# Tuning a minibinder against a Chlamydiota thioredoxin

The starting design is a 91-residue minibinder docked on thioredoxin, a small redox protein, from Chlamydiota. All structures and outcomes here are model predictions, and none comes from an experiment.

Target sequence: MSEFIKEILEDDFDKETRQGTMLIDFFADWCGPCRQLTPILEEVAKEVKEVNFIKINIDAAQTVAARLEITSIPTLVLLKDGKEVDRVVGLIEADDLKTFLAKA

Starting binder sequence: SRERRLRELLKRWMERRGIPFGFNRVSDEILYRMFKALAEGSPGATIIPHPSDPDKVIIIFYLDPNEVHFLTVTRDQAEEAIELVRRFLRQ

The two are predicted to dock like this:
Amino acid sequence: MSEFIKEILEDDFDKETRQGTMLIDFFADWCGPCRQLTPILEEVAKEVKEVNFIKINIDAAQTVAARLEITSIPTLVLLKDGKEVDRVVGLIEADDLKTFLAKA
Amino acid sequence: SRERRLRELLKRWMERRGIPFGFNRVSDEILYRMFKALAEGSPGATIIPHPSDPDKVIIIFYLDPNEVHFLTVTRDQAEEAIELVRRFLRQ
């Protein structure tokens, strides 16, 4: 279990994402590029402390995934105080991720 | 063209049955390519059982090495769509 990325369940999604700056990693266990993304997220989370890094498994969170229109993974959604700022689809490198996070 | 007609057929079939074209927001091009690959047995698309819902399957479509497209439907819905595409392609 990563100390830098908190996995949440569907029932906790709205509560956990209502406030603050959140980066949400939508993933599944069968997704190869999702596994490649994990160490990149961990690297960036150590450097960007003002962002809360969370992840949610789309197979256990079908209602949330549908509501946010997640159709491919990995998908990274950036929220500020519960409102979507932007999203990125697919594997992303650390420098581009830092640039993306600066949008919030 | 024949490709455009098949894309429209799949879109209408999904809409009429409440199957998640609107629910999963998968583009009609991705949906078409996904089911065509399954119907033809072509590489790039596969079906796996849903890890926790025995009535569901996950259709996985690999177009780009950096992401995986997916559609979660019932097994019956997947079978219906594949057969619809197969019948269309045989015409």

The binder's third strand and the loop before it lie along the target, with Asn66, Val68 and Phe70 making backbone hydrogen bonds to target Leu91, Ile73 and Thr71, respectively. Binder Ile48, Ile58, Ile60, Val68 and Phe70 gather around target Trp30. The loop carrying binder His50 meets target Asp59 and Gln62, while binder Arg25 forms a salt bridge with target Glu69.

Mutations are always in the binder, and each mutant is compared with the parent sequence, the best design up to that point.

## Mutant 1

Serine in place of Asn24 and valine in place of Ile48 are predicted to be very harmful. Position 24 has no lasting contact either way, but the shorter valine loses target Trp30, and binder Lys56 drops its hydrogen bond to target Gln62. Thinner packing around the tryptophan is the likelier cause.

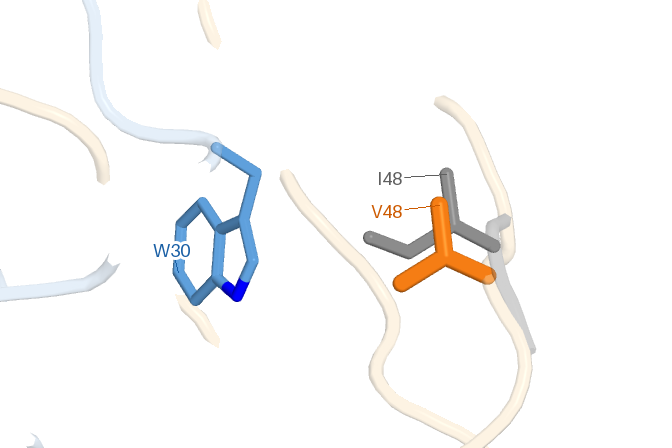
Valine in place of Ile48 beside target Trp30, with the old side chain gray, the new one orange and the target blue. The close-ups each come from a single predicted structure, whose polar contacts are dashed; the text goes by what most predictions agree on, which may be fewer bonds.

## Mutant 2

With leucine in place of Phe23, phenylalanine in place of Arg25 and isoleucine in place of Phe70, the modelled interaction gets much weaker. Phe70 reaches target Trp30, Ile58 and the stretch from Ile70 to Ile73; isoleucine keeps only Thr71 and its backbone hydrogen bond. Removing the ring probably leaves this largely hydrophobic patch underfilled, although the salt bridge to target Glu69 goes too.

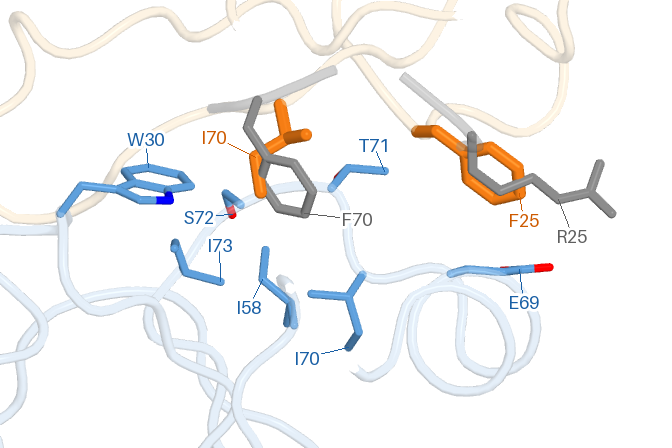
Isoleucine in place of Phe70 and phenylalanine in place of Arg25, with target Trp30, Glu69 and Thr71.

## Mutant 3

This mutant, with glutamate in place of Lys56 and glycine in place of Glu67, underperforms in silico. Position 56 still hydrogen-bonds to target Gln62. Suspicion therefore falls on the glycine, which gives up a hydrogen bond to target Ser72 and contact with Val89, and may loosen the loop.

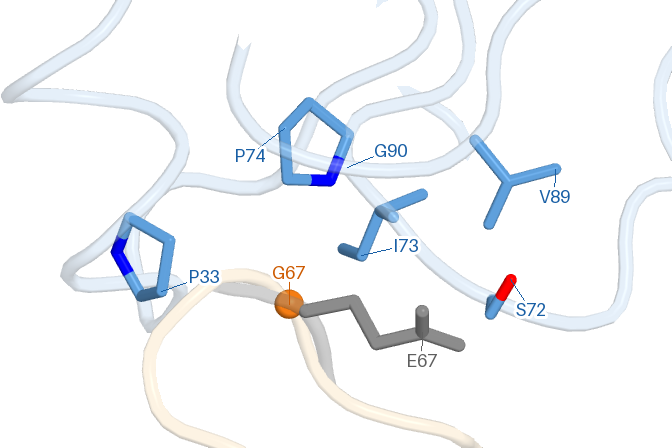
Glycine in place of Glu67, near target Ser72 and Val89.

## Mutant 4

Serine in place of Asn24, asparagine in place of His50 and leucine in place of Ala81 make the modelled interaction much stronger, and all are carried forward. Asn50 keeps histidine's hydrogen bond to the backbone of target Asp59. Binder Asp53 takes over the bond to target Gln62, and binder Ser52 settles against target Asp59 and Ala60. Since positions 24 and 81 stay off the target, the smaller residue at 50 plausibly lets its loop sit closer, though it is not tested alone.

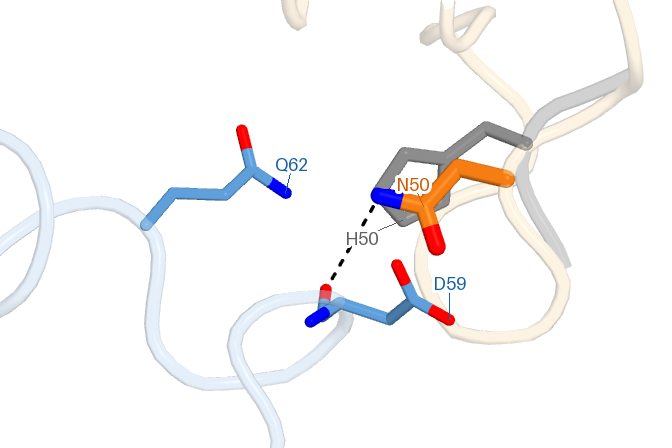
Asparagine in place of His50, with target Asp59 and Gln62.

## Mutant 5

Together, serine in place of Asp53, tryptophan in place of Glu67 and leucine in place of Val68 are predicted to be harmful. Positions 53 and 67 lose their hydrogen bonds to target Gln62 and Ser72. The tryptophan lies on target Val89 and Gly90, and binder His69 picks up the Ser72 bond, apparently without making up the difference. Leu68 preserves the backbone pairing.

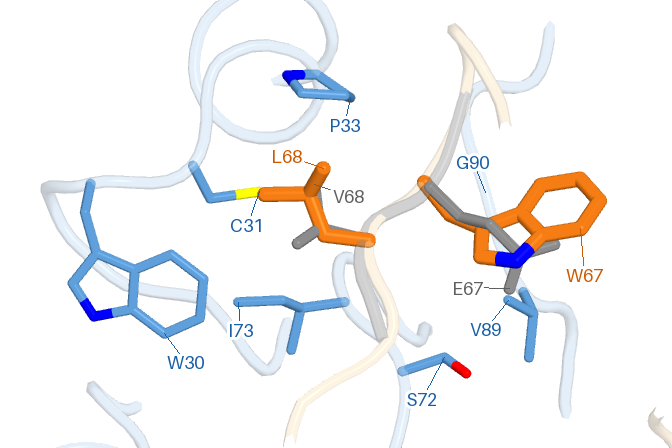
Leucine in place of Val68 and tryptophan in place of Glu67, with target Trp30, Cys31, Val89 and Gly90.

## Mutant 6

With aspartate in place of Pro43 and alanine in place of Glu67, the design underperforms in silico. Alanine only grazes the target and cannot supply the hydrogen bond to its Ser72. Position 43 makes no regular contact, yet binder Ile48 leaves target Trp30 and binder Asn50 leaves target Asp59, so either mutation could be responsible.

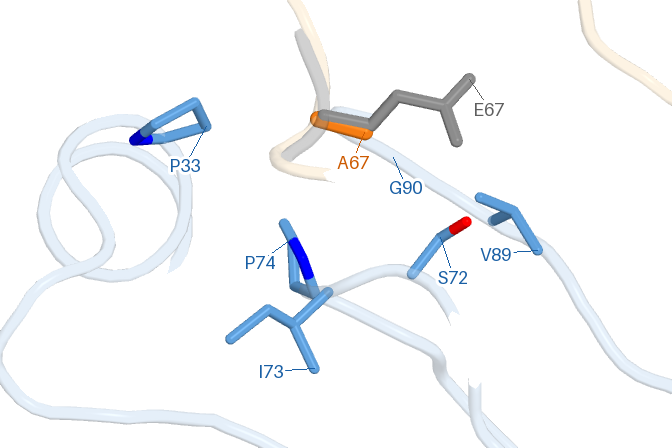
Alanine in place of Glu67, near target Ser72, Val89 and Gly90.

## Mutant 7

Valine in place of Ala37 and leucine in place of Gly44 are predicted to be helpful, and both enter the parent sequence. Neither engages the target. Elsewhere, binder Pro20 and Phe23 now meet target Ala66 and Thr71, and binder Ser24 hydrogen-bonds to target Glu69. The effect looks indirect, perhaps through how the fold presents that loop.

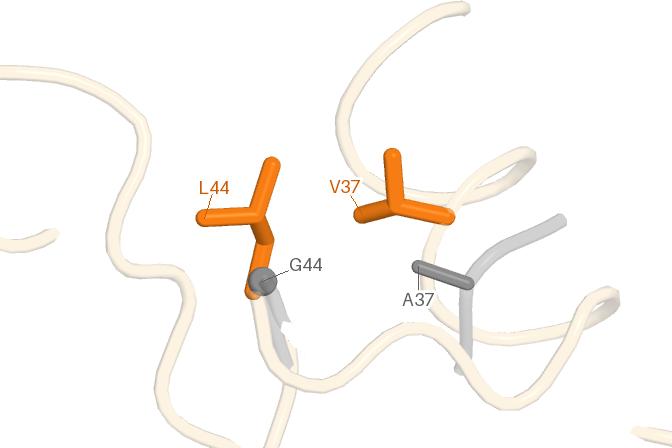
Valine in place of Ala37 and leucine in place of Gly44, with no target residue near enough to draw.

## Mutant 8

Given alanine in place of Gly22, aspartate in place of Glu29 and serine in place of Asn50, the modelled interaction weakens sharply. Ala22 gains contact with target Glu69, and position 29 stays outside the interface. Serine seems too short to do asparagine's job at target Asp59. Binder Ser52 picks up the hydrogen bond but loses its own packing, and binder Asp53 releases target Gln62.

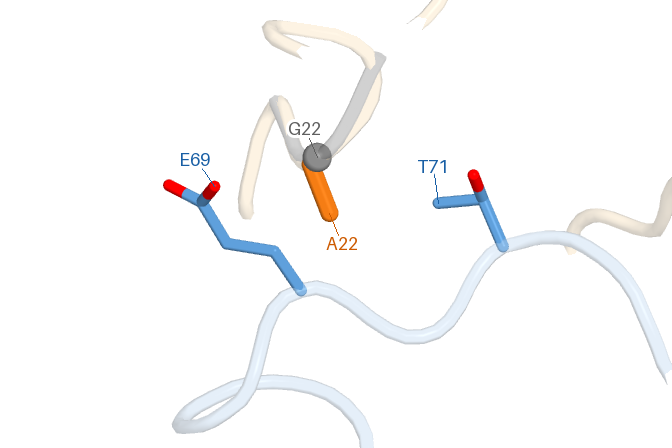
Alanine in place of Gly22, beside target Glu69 and Thr71.

## Mutant 9

Phenylalanine in place of Arg25, serine in place of Tyr62 and leucine in place of Phe70 give a mutant that underperforms badly in silico. Leucine retains target Trp30 and Thr71 but misses the rest of the patch, again suggesting that a ring fills it better. Phe25 and Ser62 find no stable partner, and binder Pro20, Phe23 and Ser24 disengage, so the damage may be shared.

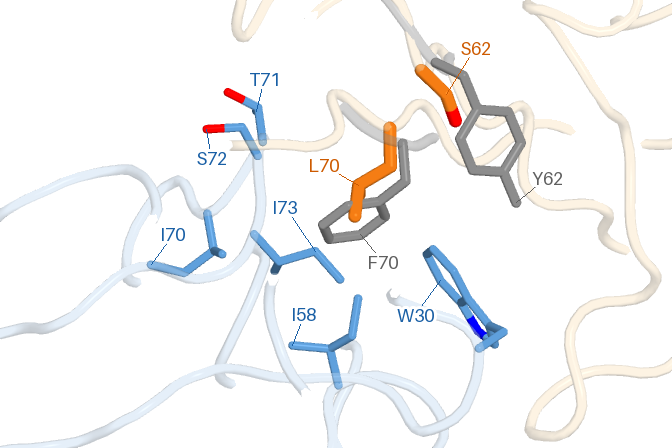
Leucine in place of Phe70 and serine in place of Tyr62, with target Trp30, Ile58 and Thr71.

## Mutant 10

Carrying leucine in place of Met14, valine in place of Ile58 and leucine in place of Glu67, this mutant outperforms the parent sequence in silico and replaces it. Leu67 trades contacts with target Ser72 and Val89 for a seat on Gly90, so glutamate's hydrogen bond appears dispensable. A target glycine leaves its backbone exposed, which may suit a medium-sized hydrophobic group. Binder Val58 still meets target Trp30 and Leu14 lies outside the interface; their contributions cannot be separated from that of Leu67.

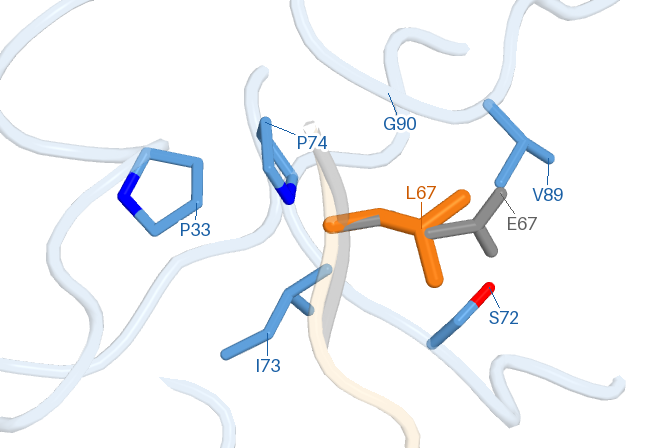
Leucine in place of Glu67, with target Ser72, Val89 and Gly90.

## Mutant 11

Alanine in place of Gly22, glycine in place of Ser24 and leucine in place of Val68 are predicted to be harmless, but bring no gain and are not kept. Leu68 holds target Trp30, Cys31 and the backbone bond to Ile73, much as valine does. Ala22 leans on target Glu69, while position 24 has little contact to lose.

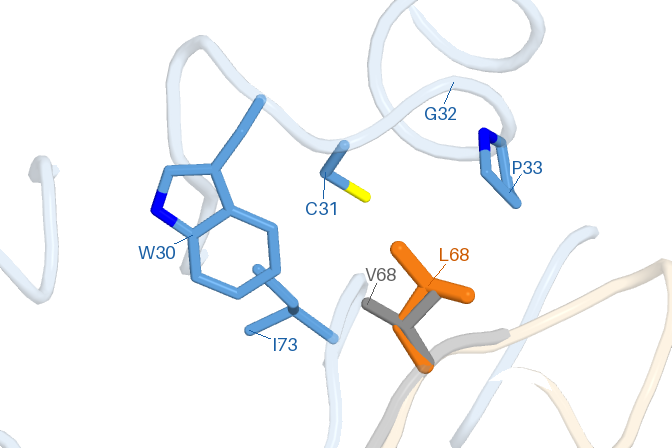
Leucine in place of Val68, among target Trp30, Cys31, Pro33 and Ile73.

## Mutant 12

With alanine in place of Gly22, lysine in place of Pro51 and phenylalanine in place of Tyr62, the modelled interaction is essentially unchanged, and the parent sequence stands. Position 51 loses target Asp59 as position 22 gains target Glu69. These contacts may be minor or may cancel, and Tyr62 only brushes target Trp30 to begin with.

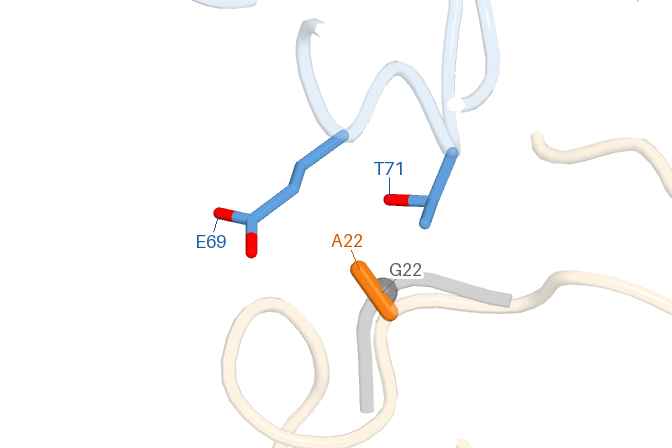
Alanine in place of Gly22, next to target Glu69 and Thr71.

## Mutant 13

Tyrosine in place of Phe21, methionine in place of Val58 and tyrosine in place of Phe70 perform about level with the parent sequence in silico and are not adopted. Tyr70 keeps all of phenylalanine's contacts, consistent with the ring being what matters, and adds a hydrogen bond to the backbone of target Ile70. Tyr21 stays on target Thr71, while Met58 only skims target Trp30, possibly offsetting any benefit.

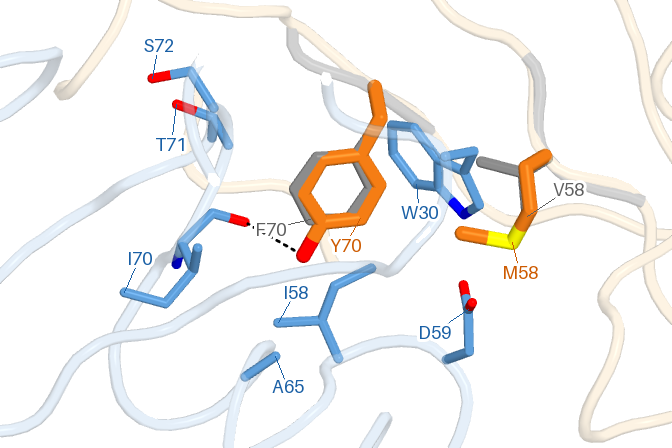
Tyrosine in place of Phe70 and methionine in place of Val58, with target Trp30, Ile58 and Ile70.

## Mutant 14

Tryptophan in place of Phe21 and methionine in place of Ile48 are predicted to be harmless, leaving the parent sequence as it is. They preserve the contacts with target Thr71 and Trp30, respectively. Methionine presumably has the reach that valine lacks at 48.

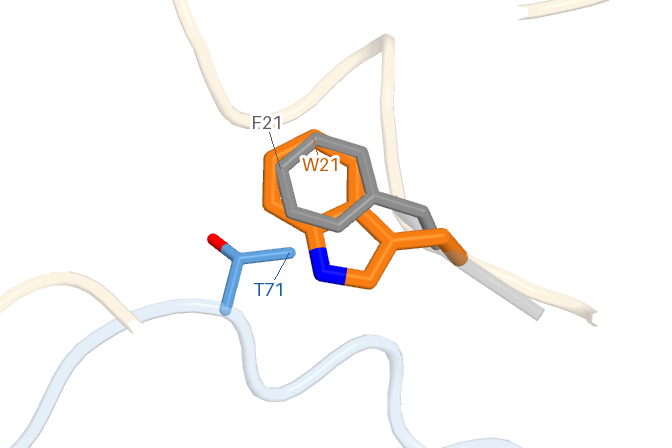
Tryptophan in place of Phe21, beside target Thr71.

## Mutant 15

With tyrosine in place of Asn50, lysine in place of Pro51 and glutamate in place of Lys56, the modelled interaction gets weaker. Tyr50 hydrogen-bonds to the target backbone at Ile58 and Asp59, and Lys51 forms a salt bridge with target Asp29. However, binder Ser52 loses its packing, and positions 53 and 56 both lose their bonds to target Gln62. The existing loop arrangement seems worth more than the new contacts.

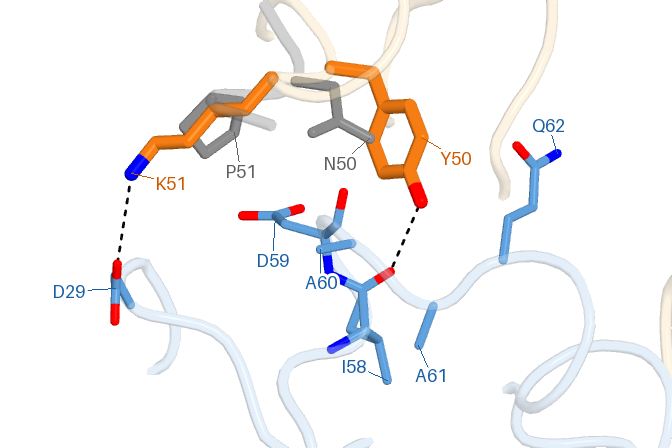
Tyrosine in place of Asn50 and lysine in place of Pro51, with target Asp29, Asp59 and Gln62.

## Mutant 16

Isoleucine in place of Val26 and isoleucine in place of Leu67 make little difference in silico, and neither is retained. Ile67 covers target Val89 as well as Gly90, so it appears to serve much like leucine. Ile26 slips off target Thr71 without evident net cost.

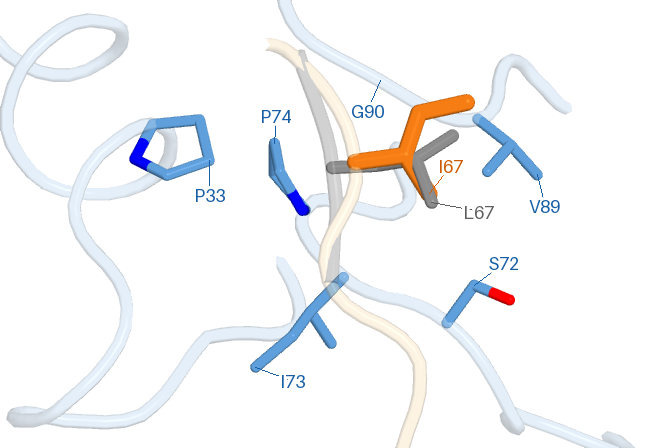
Isoleucine in place of Leu67, near target Val89 and Gly90.

## Mutant 17

The combination of lysine in place of Pro20, leucine in place of Ile48 and serine in place of Asn50 is predicted to be harmful. Lys20 and Leu48 maintain the contacts with target Ala66 and Trp30. Ser50 is the likelier culprit, since the pattern of mutant 8 returns: it lets go of target Asp59, binder Ser52 swaps packing for a hydrogen bond, and binder Asp53 loses target Gln62.

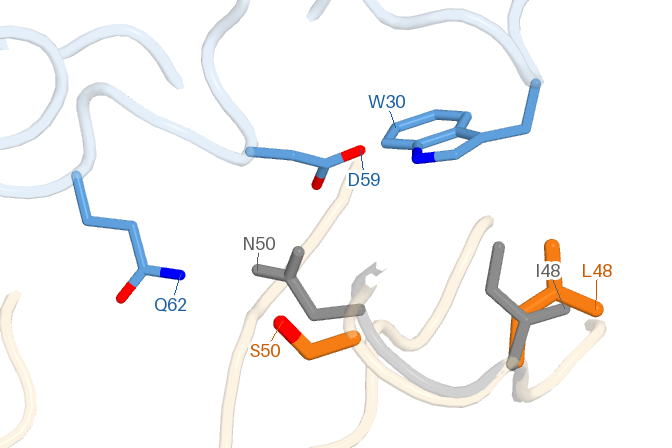
Serine in place of Asn50 and leucine in place of Ile48, with target Trp30, Asp59 and Gln62.

## The final design

Mutant 10 is the best overall, far outperforming the start in silico with a confidently predicted interface. It accumulates Leu14, Ser24, Val37, Leu44, Asn50, Val58, Leu67 and Leu81.

Final binder sequence: SRERRLRELLKRWLERRGIPFGFSRVSDEILYRMFKVLAEGSPLATIIPNPSDPDKVVIIFYLDPNLVHFLTVTRDQAEELIELVRRFLRQ

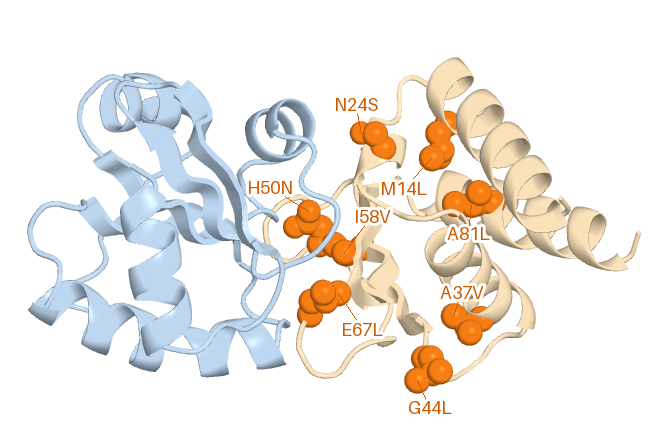
The whole final complex, with the target pale blue, the binder pale orange and side chains that differ from the start as orange spheres.

## What this target wants

Every mutant combines mutations, so preferences at single positions are inferences. The predictions favor backbone pairing from binder positions 66, 68 and 70 to target Leu91, Ile73 and Thr71, with an aromatic ring at 70. Phenylalanine or tyrosine serves there, whereas leucine and isoleucine accompany large losses.

Around target Trp30, they favor hydrophobic side chains at binder 48, 58, 60 and 68, with the reach of isoleucine or methionine at 48 and either valine or leucine at 68. At binder 67, leucine or isoleucine suits target Gly90, while glycine, alanine and tryptophan appear only in underperforming mutants.

Against target Asp59, Ala60 and Gln62, the predictions favor a polar loop with binder Asn50, Ser52, Asp53 and Lys56. They argue against serine or tyrosine at 50, against shortening 48 to valine, and against adding contacts at the expense of that loop's fit.